The target is the molecular chaperone DnaJ from Bacterioplanes sanyensis, possibly one domain of it.

Target sequence: MDFDLNASIDMLQQRLQHILADGEARTEHQLISDLQQQGLFNPDVLRDSLTLFRCHFLLMHCLYRIRQQWQAQRCFELDISALRIQARPFSSTAPQGGEALPHTSDPLASYYLDLSQLHTQRDEVEALLQSFWTALANGENRSDDLALLELDNTASDDDVRQQYKRLAMRYHPDRGGDAARFNAISQAYERLKTHFG

Starting nanobody, numbered sequentially: QVQLVESGGGLVQAGDSLRLSCAASGLTLSDAAMGWFRQAPGREREFVASIYFSGDLTYGTDSVKGRFAISRDNAKNTMYLQMNSLKPEDTAVYYCAALLGFLPGADAAYWGQGTQVTVSS

Backbone model:
Amino acid sequence: MDFDLNASIDMLQQRLQHILADGEARTEHQLISDLQQQGLFNPDVLRDSLTLFRCHFLLMHCLYRIRQQWQAQRCFELDISALRIQARPFSSTAPQGGEALPHTSDPLASYYLDLSQLHTQRDEVEALLQSFWTALANGENRSDDLALLELDNTASDDDVRQQYKRLAMRYHPDRGGDAARFNAISQAYERLKTHFG
Amino acid sequence: QVQLVESGGGLVQAGDSLRLSCAASGLTLSDAAMGWFRQAPGREREFVASIYFSGDLTYGTDSVKGRFAISRDNAKNTMYLQMNSLKPEDTAVYYCAALLGFLPGADAAYWGQGTQVTVSS
């Protein structure tokens, strides 16, 4: 079992390096489809969240390994995002001859390079998927509340506190302000406050 | 340019059914994870249901599981939410969303404009 997994990872990585070396952009789904057509990626596919998670994880594991290797070999840069997986020529302005310092924290790389995440159980995967969709909704709620306070998504907790004080004074009913607006900004502030660090 | 357009909302009576549609352009649904969300007046937007490009489904709460069914038609590039046994508490603006990656973490999300569903008692 473990021996077969390691051999499968090496084969997947070799195929992905071959596909991506042409510099063409691909989506995650396009890469999964190619691997399936080659018989190299054999999830018992398509209607099971656990199998899909494992296919996704193995693909990303291989992509992050390739990115490390290509950086060390100075042959390509590899962009890895939901929208685009693409090799670019190695930058001549990159650090020469040495270990490239990890100048940006990349928690996604740390997660996907940890092969033990393949042991995530079905119930955990299903909970993870639900939590990710819930987090997406929460991000939109934050954006809406920040807009009510006339702030953008870069606002800090202190920016929120200061802006709320400004708007509350401007719209306060005791100062002739619009009570509906005052209530709206107060409610937005209370929701945002629940997430202060 | 990605666009998602919801339709099928309206005013109905408690116990009725509605089917919402989310038509996509600028992306292919077989490449995306898709979800339905709703936002009642004065409340936060909440997750209702999702469908992955594999066909795998997730539901947000037990109260909609069994009453609501998410599906898609890849040939029409359209996702659906079938809502049965509607209750006044289902009154909300319903939104569809699309993600081009498997996990929604750092990935860009695309949102529709929303369609109003109102359920009278």

Every structure and effect described here comes from prediction, not measurement.

Q: Round 1 is F53Y/D107R. In the binder's CDR2, F53 lies against target H29 and L52, while D107 in CDR3 has no lasting contact. What happens?

A: The pair is computed to be favorable and is kept. The pose shifts, and Y53 hydrogen-bonds to target E28 and adds contacts with I32 and L46, while R107 only grazes the target. A hydroxyl that reaches an acid while preserving the ring may help, though neither edit is isolated.

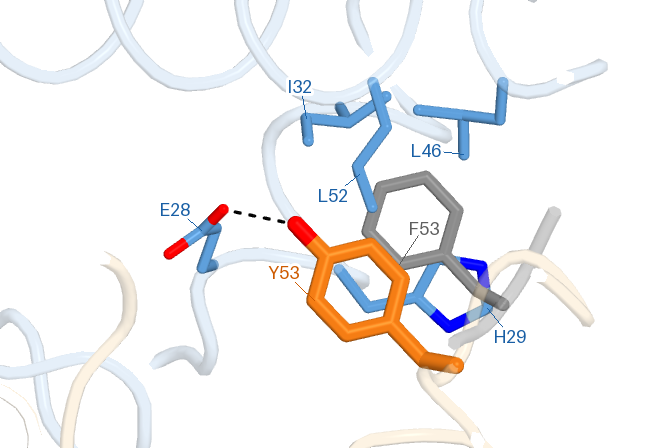
F53Y near target E28, H29, I32, L46 and L52, with the old side chain gray, the new one orange and target residues blue. In every panel, a dashed line is a polar contact in that particular model; a bond that most other predictions lack is treated as absent in the text.

Q: Round 2 makes Y110H in CDR3, where the tyrosine rests on target Q187. How does it fare?

A: It is computed to be favorable and joins the best design so far. H110 has no stable target contact, so the contacts do not explain the gain.

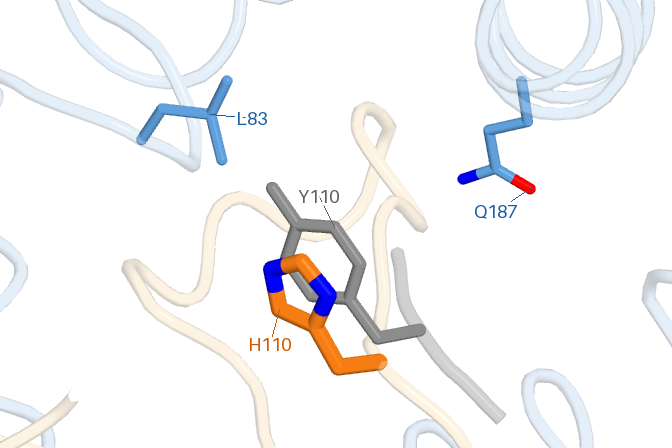
Y110H with target L83 and Q187.

Q: Round 3 tries Y53M/D56Y in CDR2. Y53 bonds to target E28 amid H29, I32, L46 and L52, and D56 touches target S49. What follows?

A: The result is computed to be strongly unfavorable. Y56 reaches target L52 and L129, but M53 retains only H29. Losing the ring and hydroxyl at 53 may outweigh the added packing.

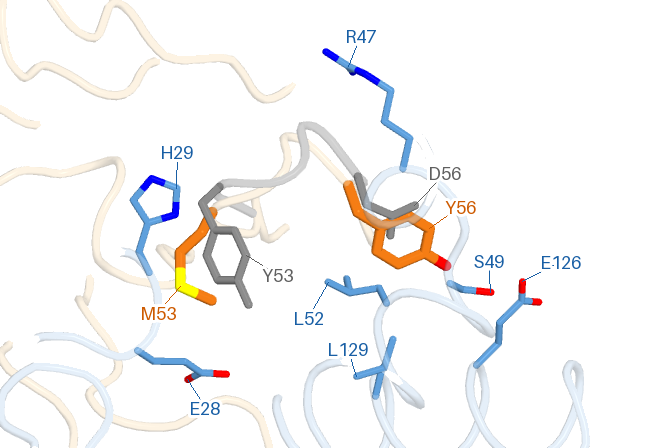
Y53M/D56Y among target E28, H29, S49, L52 and L129.

Q: Round 4 combines M34F/S50M/G105N. M34 in CDR1 grazes target W133, S50 in CDR2 hydrogen-bonds to it, and G105 in CDR3 brushes target L108 and R191. What is the effect?

A: Together they are computed to be very unfavorable. F34 loses contact, N105 meets target A82, and M50 touches W133 without the hydrogen bond. That lost bond is one possible cause among three edits.

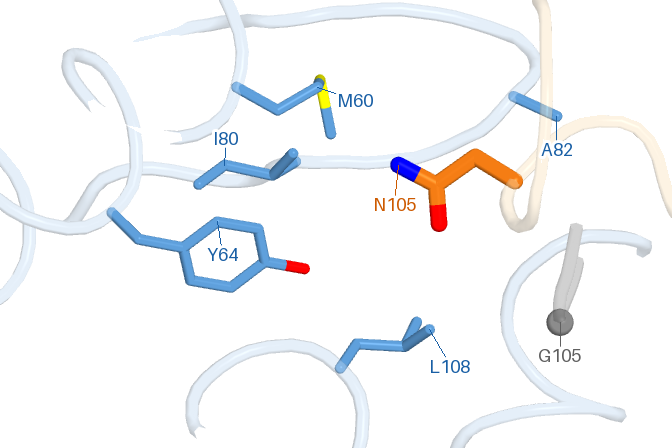
G105N near target I80, A82 and L108, with the old binder overlaid on the new pose.

Q: Round 5 is A106H, at a CDR3 alanine that just reaches target A82. Better or worse?

A: The edit is computed to be unfavorable. H106 gains target F132, but binder L99 loses target L136 and D56 loses target S49. The larger ring may disturb the fit elsewhere.

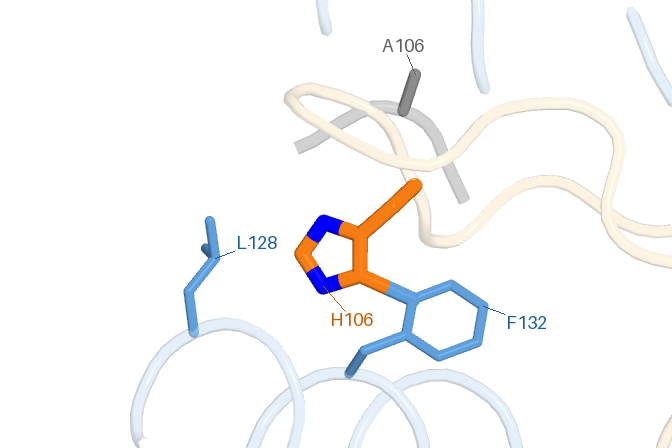
A106H near target L128 and F132, with the old binder overlaid on the new pose.

Q: Round 6 brings D31G/F102Y. D31 in CDR1 hydrogen-bonds to target H29, and F102 in CDR3 sits against target H56 and F132. What results?

A: This pair is computed to be highly unfavorable. G31 has no side chain to bond with H29, and Y102 keeps only H56. Either loss could be responsible.

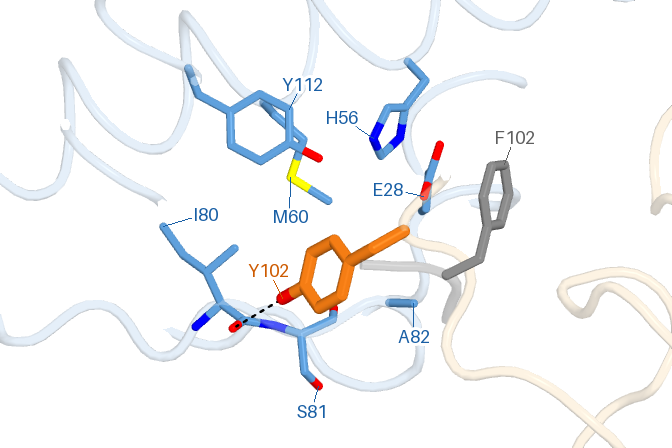
F102Y with target E28, H56, M60 and Y112.

Q: Round 7 changes CDR2 with Y52L/S54L/D56Y. Binder Y52 contacts target L52 and hydrogen-bonds to W133, while S54 and D56 touch target L46 and S49. How do they do?

A: The set is computed to be strongly unfavorable. The new residues at 54 and 56 gain contacts, but the leucine at 52 scarcely reaches the target. Losing the tyrosine's ring and its bond to W133 is a plausible cause.

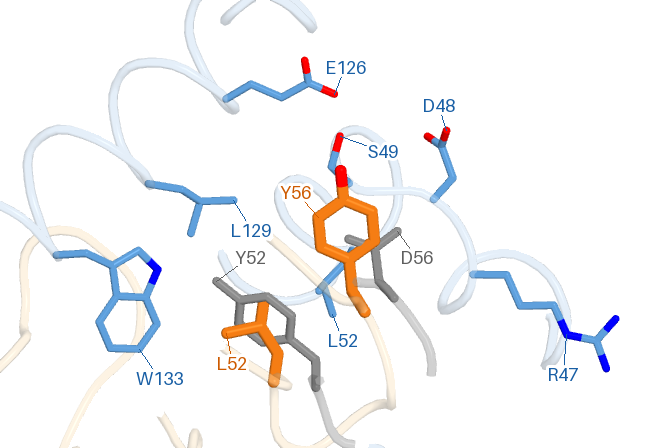
Y52L/D56Y near target D48, S49, L52, L129 and W133.

Q: Round 8 is Y59R/L103T/A106L. Y59 in CDR2 skims target Q130; in CDR3, L103 lies on target S81 and Y112, and A106 skims A82. What is predicted?

A: They are computed to be unfavorable, despite a salt bridge from R59 to target E126. L106 has no lasting contact and T103 makes only faint ones, perhaps being too small and polar for this spot.

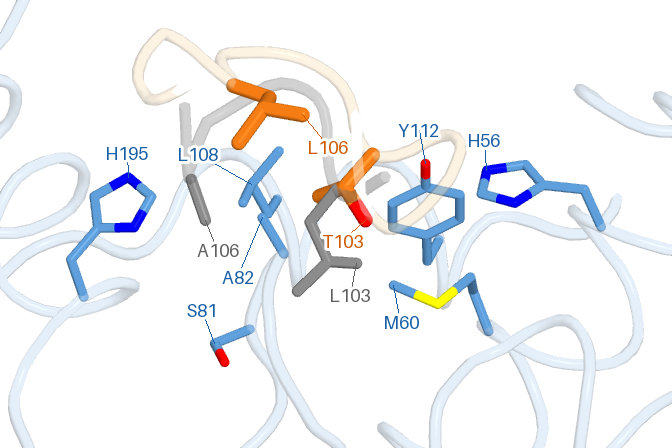
L103T/A106L near target H56, M60, S81, A82 and Y112.

Q: Round 9 tests Y53I/S54E/G101Y. Y53 bonds to target E28, S54 touches target L46, and G101 in CDR3 makes a backbone hydrogen bond with target A82. What comes of it?

A: The combination is computed to be very unfavorable, and the model cannot place the binder reliably. Removing Y53 is again suspect, but there are no dependable contacts to inspect.

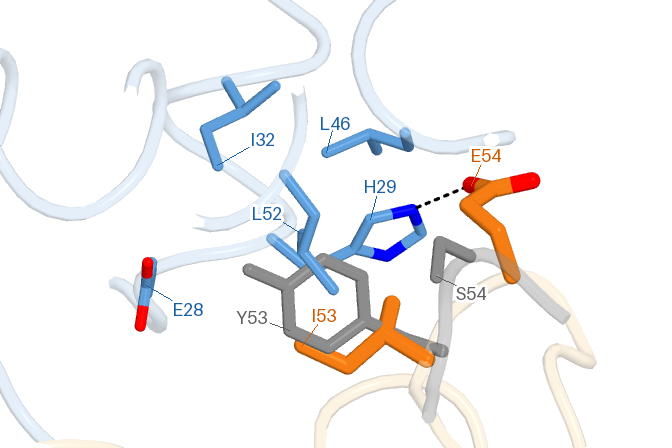
Y53I/S54E with target E28, H29, I32, L46 and L52.

Q: Round 10 takes D56Y alone, replacing the CDR2 aspartate that touches target S49. What does it do?

A: It is computed to be about neutral and is not kept. Y56 adds target L52 and L129, while binder Y53 loses target L46 and L99 loses target L136. This suggests that Y53M drives the loss in round 3, and Y52L or S54L that in round 7.

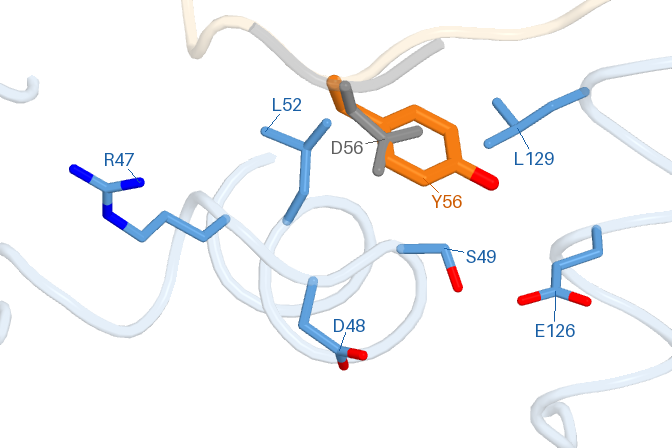
D56Y near target S49, L52 and L129.

Q: Round 11 is D31K, at the CDR1 aspartate bonded to target H29. What is the outcome?

A: This charge reversal is computed to be strongly unfavorable, leaving no trustworthy pose. Aspartate can accept a hydrogen bond from histidine, which lysine cannot, nor can the glycine side chain position in round 6. That pairing probably helps anchor CDR1.

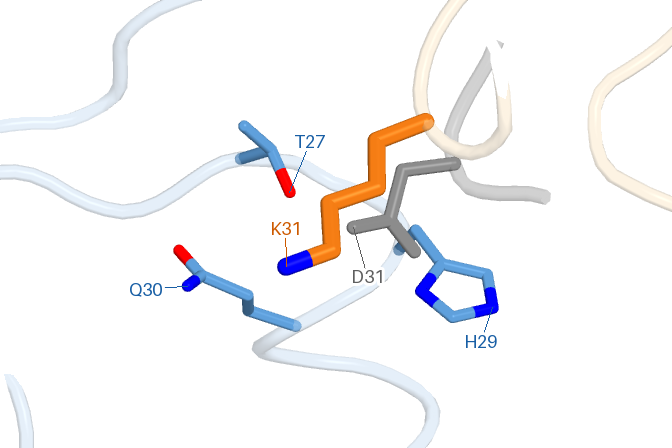
D31K beside target T27, H29 and Q30.

Q: Round 12 makes A33F/S54I/A108K. A33 in CDR1 rests on target W133, S54 touches target L46, and A108 in CDR3 grazes target T194. How does the design respond?

A: The change is computed to be highly unfavorable. I54 adds target I32 and K108 has no firm contact. F33 still meets W133, but the pose moves and binder S50 and Y52 lose their bonds to it, possibly through crowding.

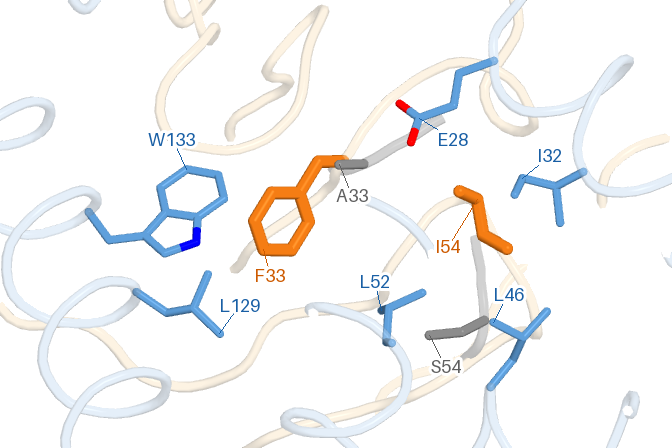
A33F/S54I near target I32, L46, L52 and W133.

Q: Round 13 alters CDR3 with G101S/A106K/R107G. G101 bonds to the backbone of target A82, A106 brushes it, and R107 lies on target A135 and the like-charged R191. What happens?

A: The net effect is computed to be roughly neutral, and the edits are dropped. None of the new residues holds a contact, but framework E44 and R45 regain target N141, which may compensate.

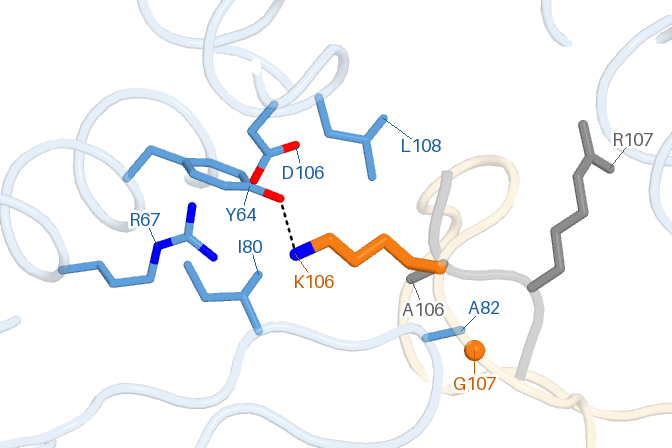
A106K/R107G near target Y64, I80, A82 and L108, with the old binder overlaid on the new pose.

Q: Round 14 is G55P/L99R/L103F. G55 in CDR2 has no stable contact; in CDR3, L99 lies on target F132, W133 and L136, and L103 on S81 and Y112. What follows?

A: The trio is computed to be favorable and becomes the best design so far. R99 stays on W133 and hydrogen-bonds to the F132 backbone, while F103 reaches target M60. P55 remains out of contact but may stiffen its loop. Any of the three could contribute.

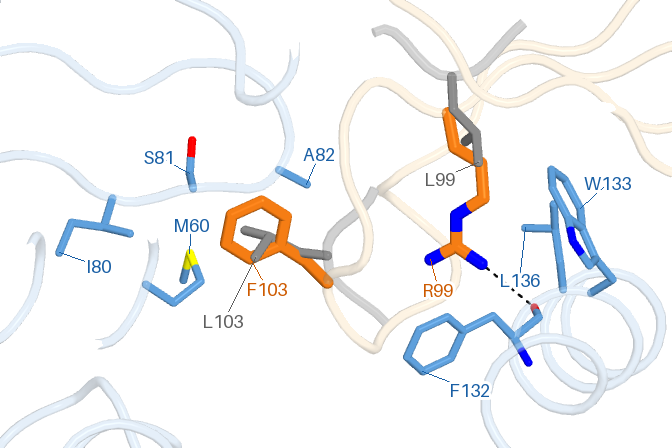
L99R/L103F with target M60, S81, F132, W133 and L136.

Q: Round 15 tries D56N/F102R. D56 now forms a salt bridge with target R47, and F102 sits on target H56 and L129. What is the effect?

A: The pair is computed to be very unfavorable, with no reliable placement. Likely costs are the lost charge pair and an arginine in a largely nonpolar site.

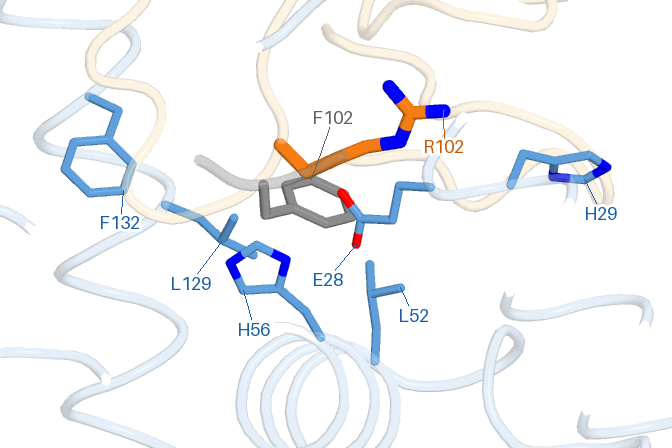
F102R near target L52, H56, L129 and F132.

Q: Round 16 is S54L/R99D. S54 touches target L46 and R47, and R99 bonds to the backbone of target F132 beside W133. How does it fare?

A: It is computed to be strongly unfavorable. L54 makes only light contact, and D99 turns to target L83. Aspartate cannot donate arginine's hydrogen bond, which may matter, though S54L shares suspicion.

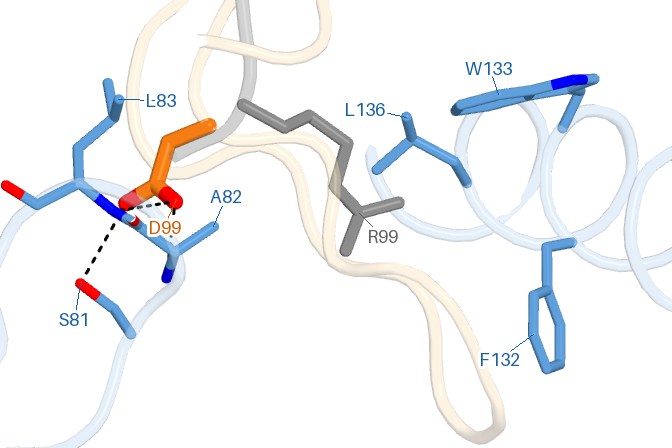
R99D with target L83, F132, W133 and L136.

Q: Round 17 isolates D56N, at the aspartate paired with target R47. What results?

A: The edit is computed to be unfavorable. N56 loses stable contact, suggesting that the charge matters in this design, although Y56 is tolerated earlier with packing of its own. The drop is smaller than in round 15, so F102R probably adds harm there.

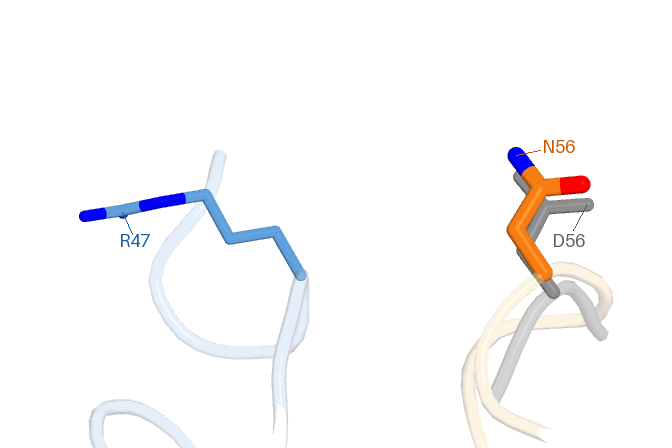
D56N with target R47.

Q: Round 18 combines Y52A/Y53N/L100I. The CDR2 tyrosines bond to target W133 and E28, and L100 in CDR3 touches target T27 and L83. What is predicted?

A: These edits are computed to be highly unfavorable. A52 hardly reaches the target, N53 loses contact, and I100 keeps only L83. The pose shifts and binder D31 leaves target H29, probably because the two rings help hold the binder in place.

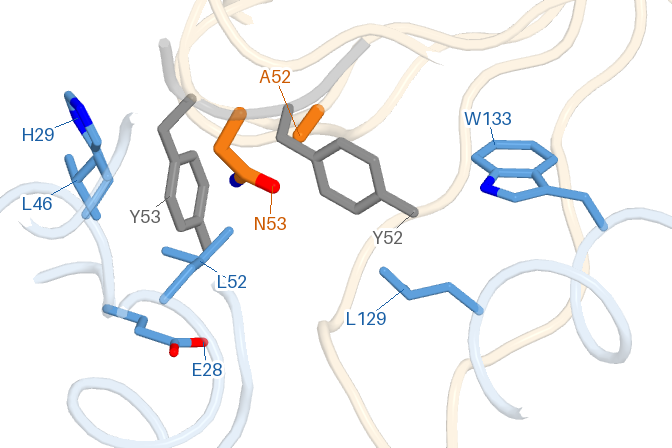
Y52A/Y53N among target E28, H29, L46, L52 and W133.

The best design overall comes from round 14 and carries F53Y/G55P/L99R/L103F/D107R/Y110H. It is computed to be far more favorable than the start, with a confidently predicted interface.

Final sequence: QVQLVESGGGLVQAGDSLRLSCAASGLTLSDAAMGWFRQAPGREREFVASIYYSPDLTYGTDSVKGRFAISRDNAKNTMYLQMNSLKPEDTAVYYCAARLGFFPGARAAHWGQGTQVTVSS

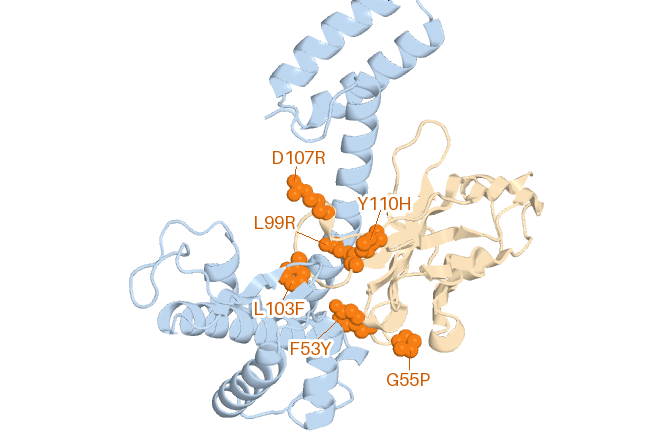
The final complex, with the target pale blue, the binder pale orange and side chains that differ from the start as orange spheres.

The predictions favor a binder that surrounds target W133 with small A33 and S50, aromatic F37, F47 and Y52, and R99, which also bonds to the target's F132 backbone. They favor tyrosine at 53 for target E28 and the nearby leucines, aspartate at 31 for target H29, and aspartate over asparagine at 56 for target R47. Phenylalanines at 102 and 103 suit target H56, L129 and M60, while framework W111 holds target L136 and E140. Much of this evidence comes from combined edits.

The predictions argue against removing either CDR2 tyrosine, placing positive charge at 31 or 102, putting histidine at 106, or adding bulk at 33, 50 or 54. Extra contacts alone are a poor guide, since they often come at the expense of existing ones.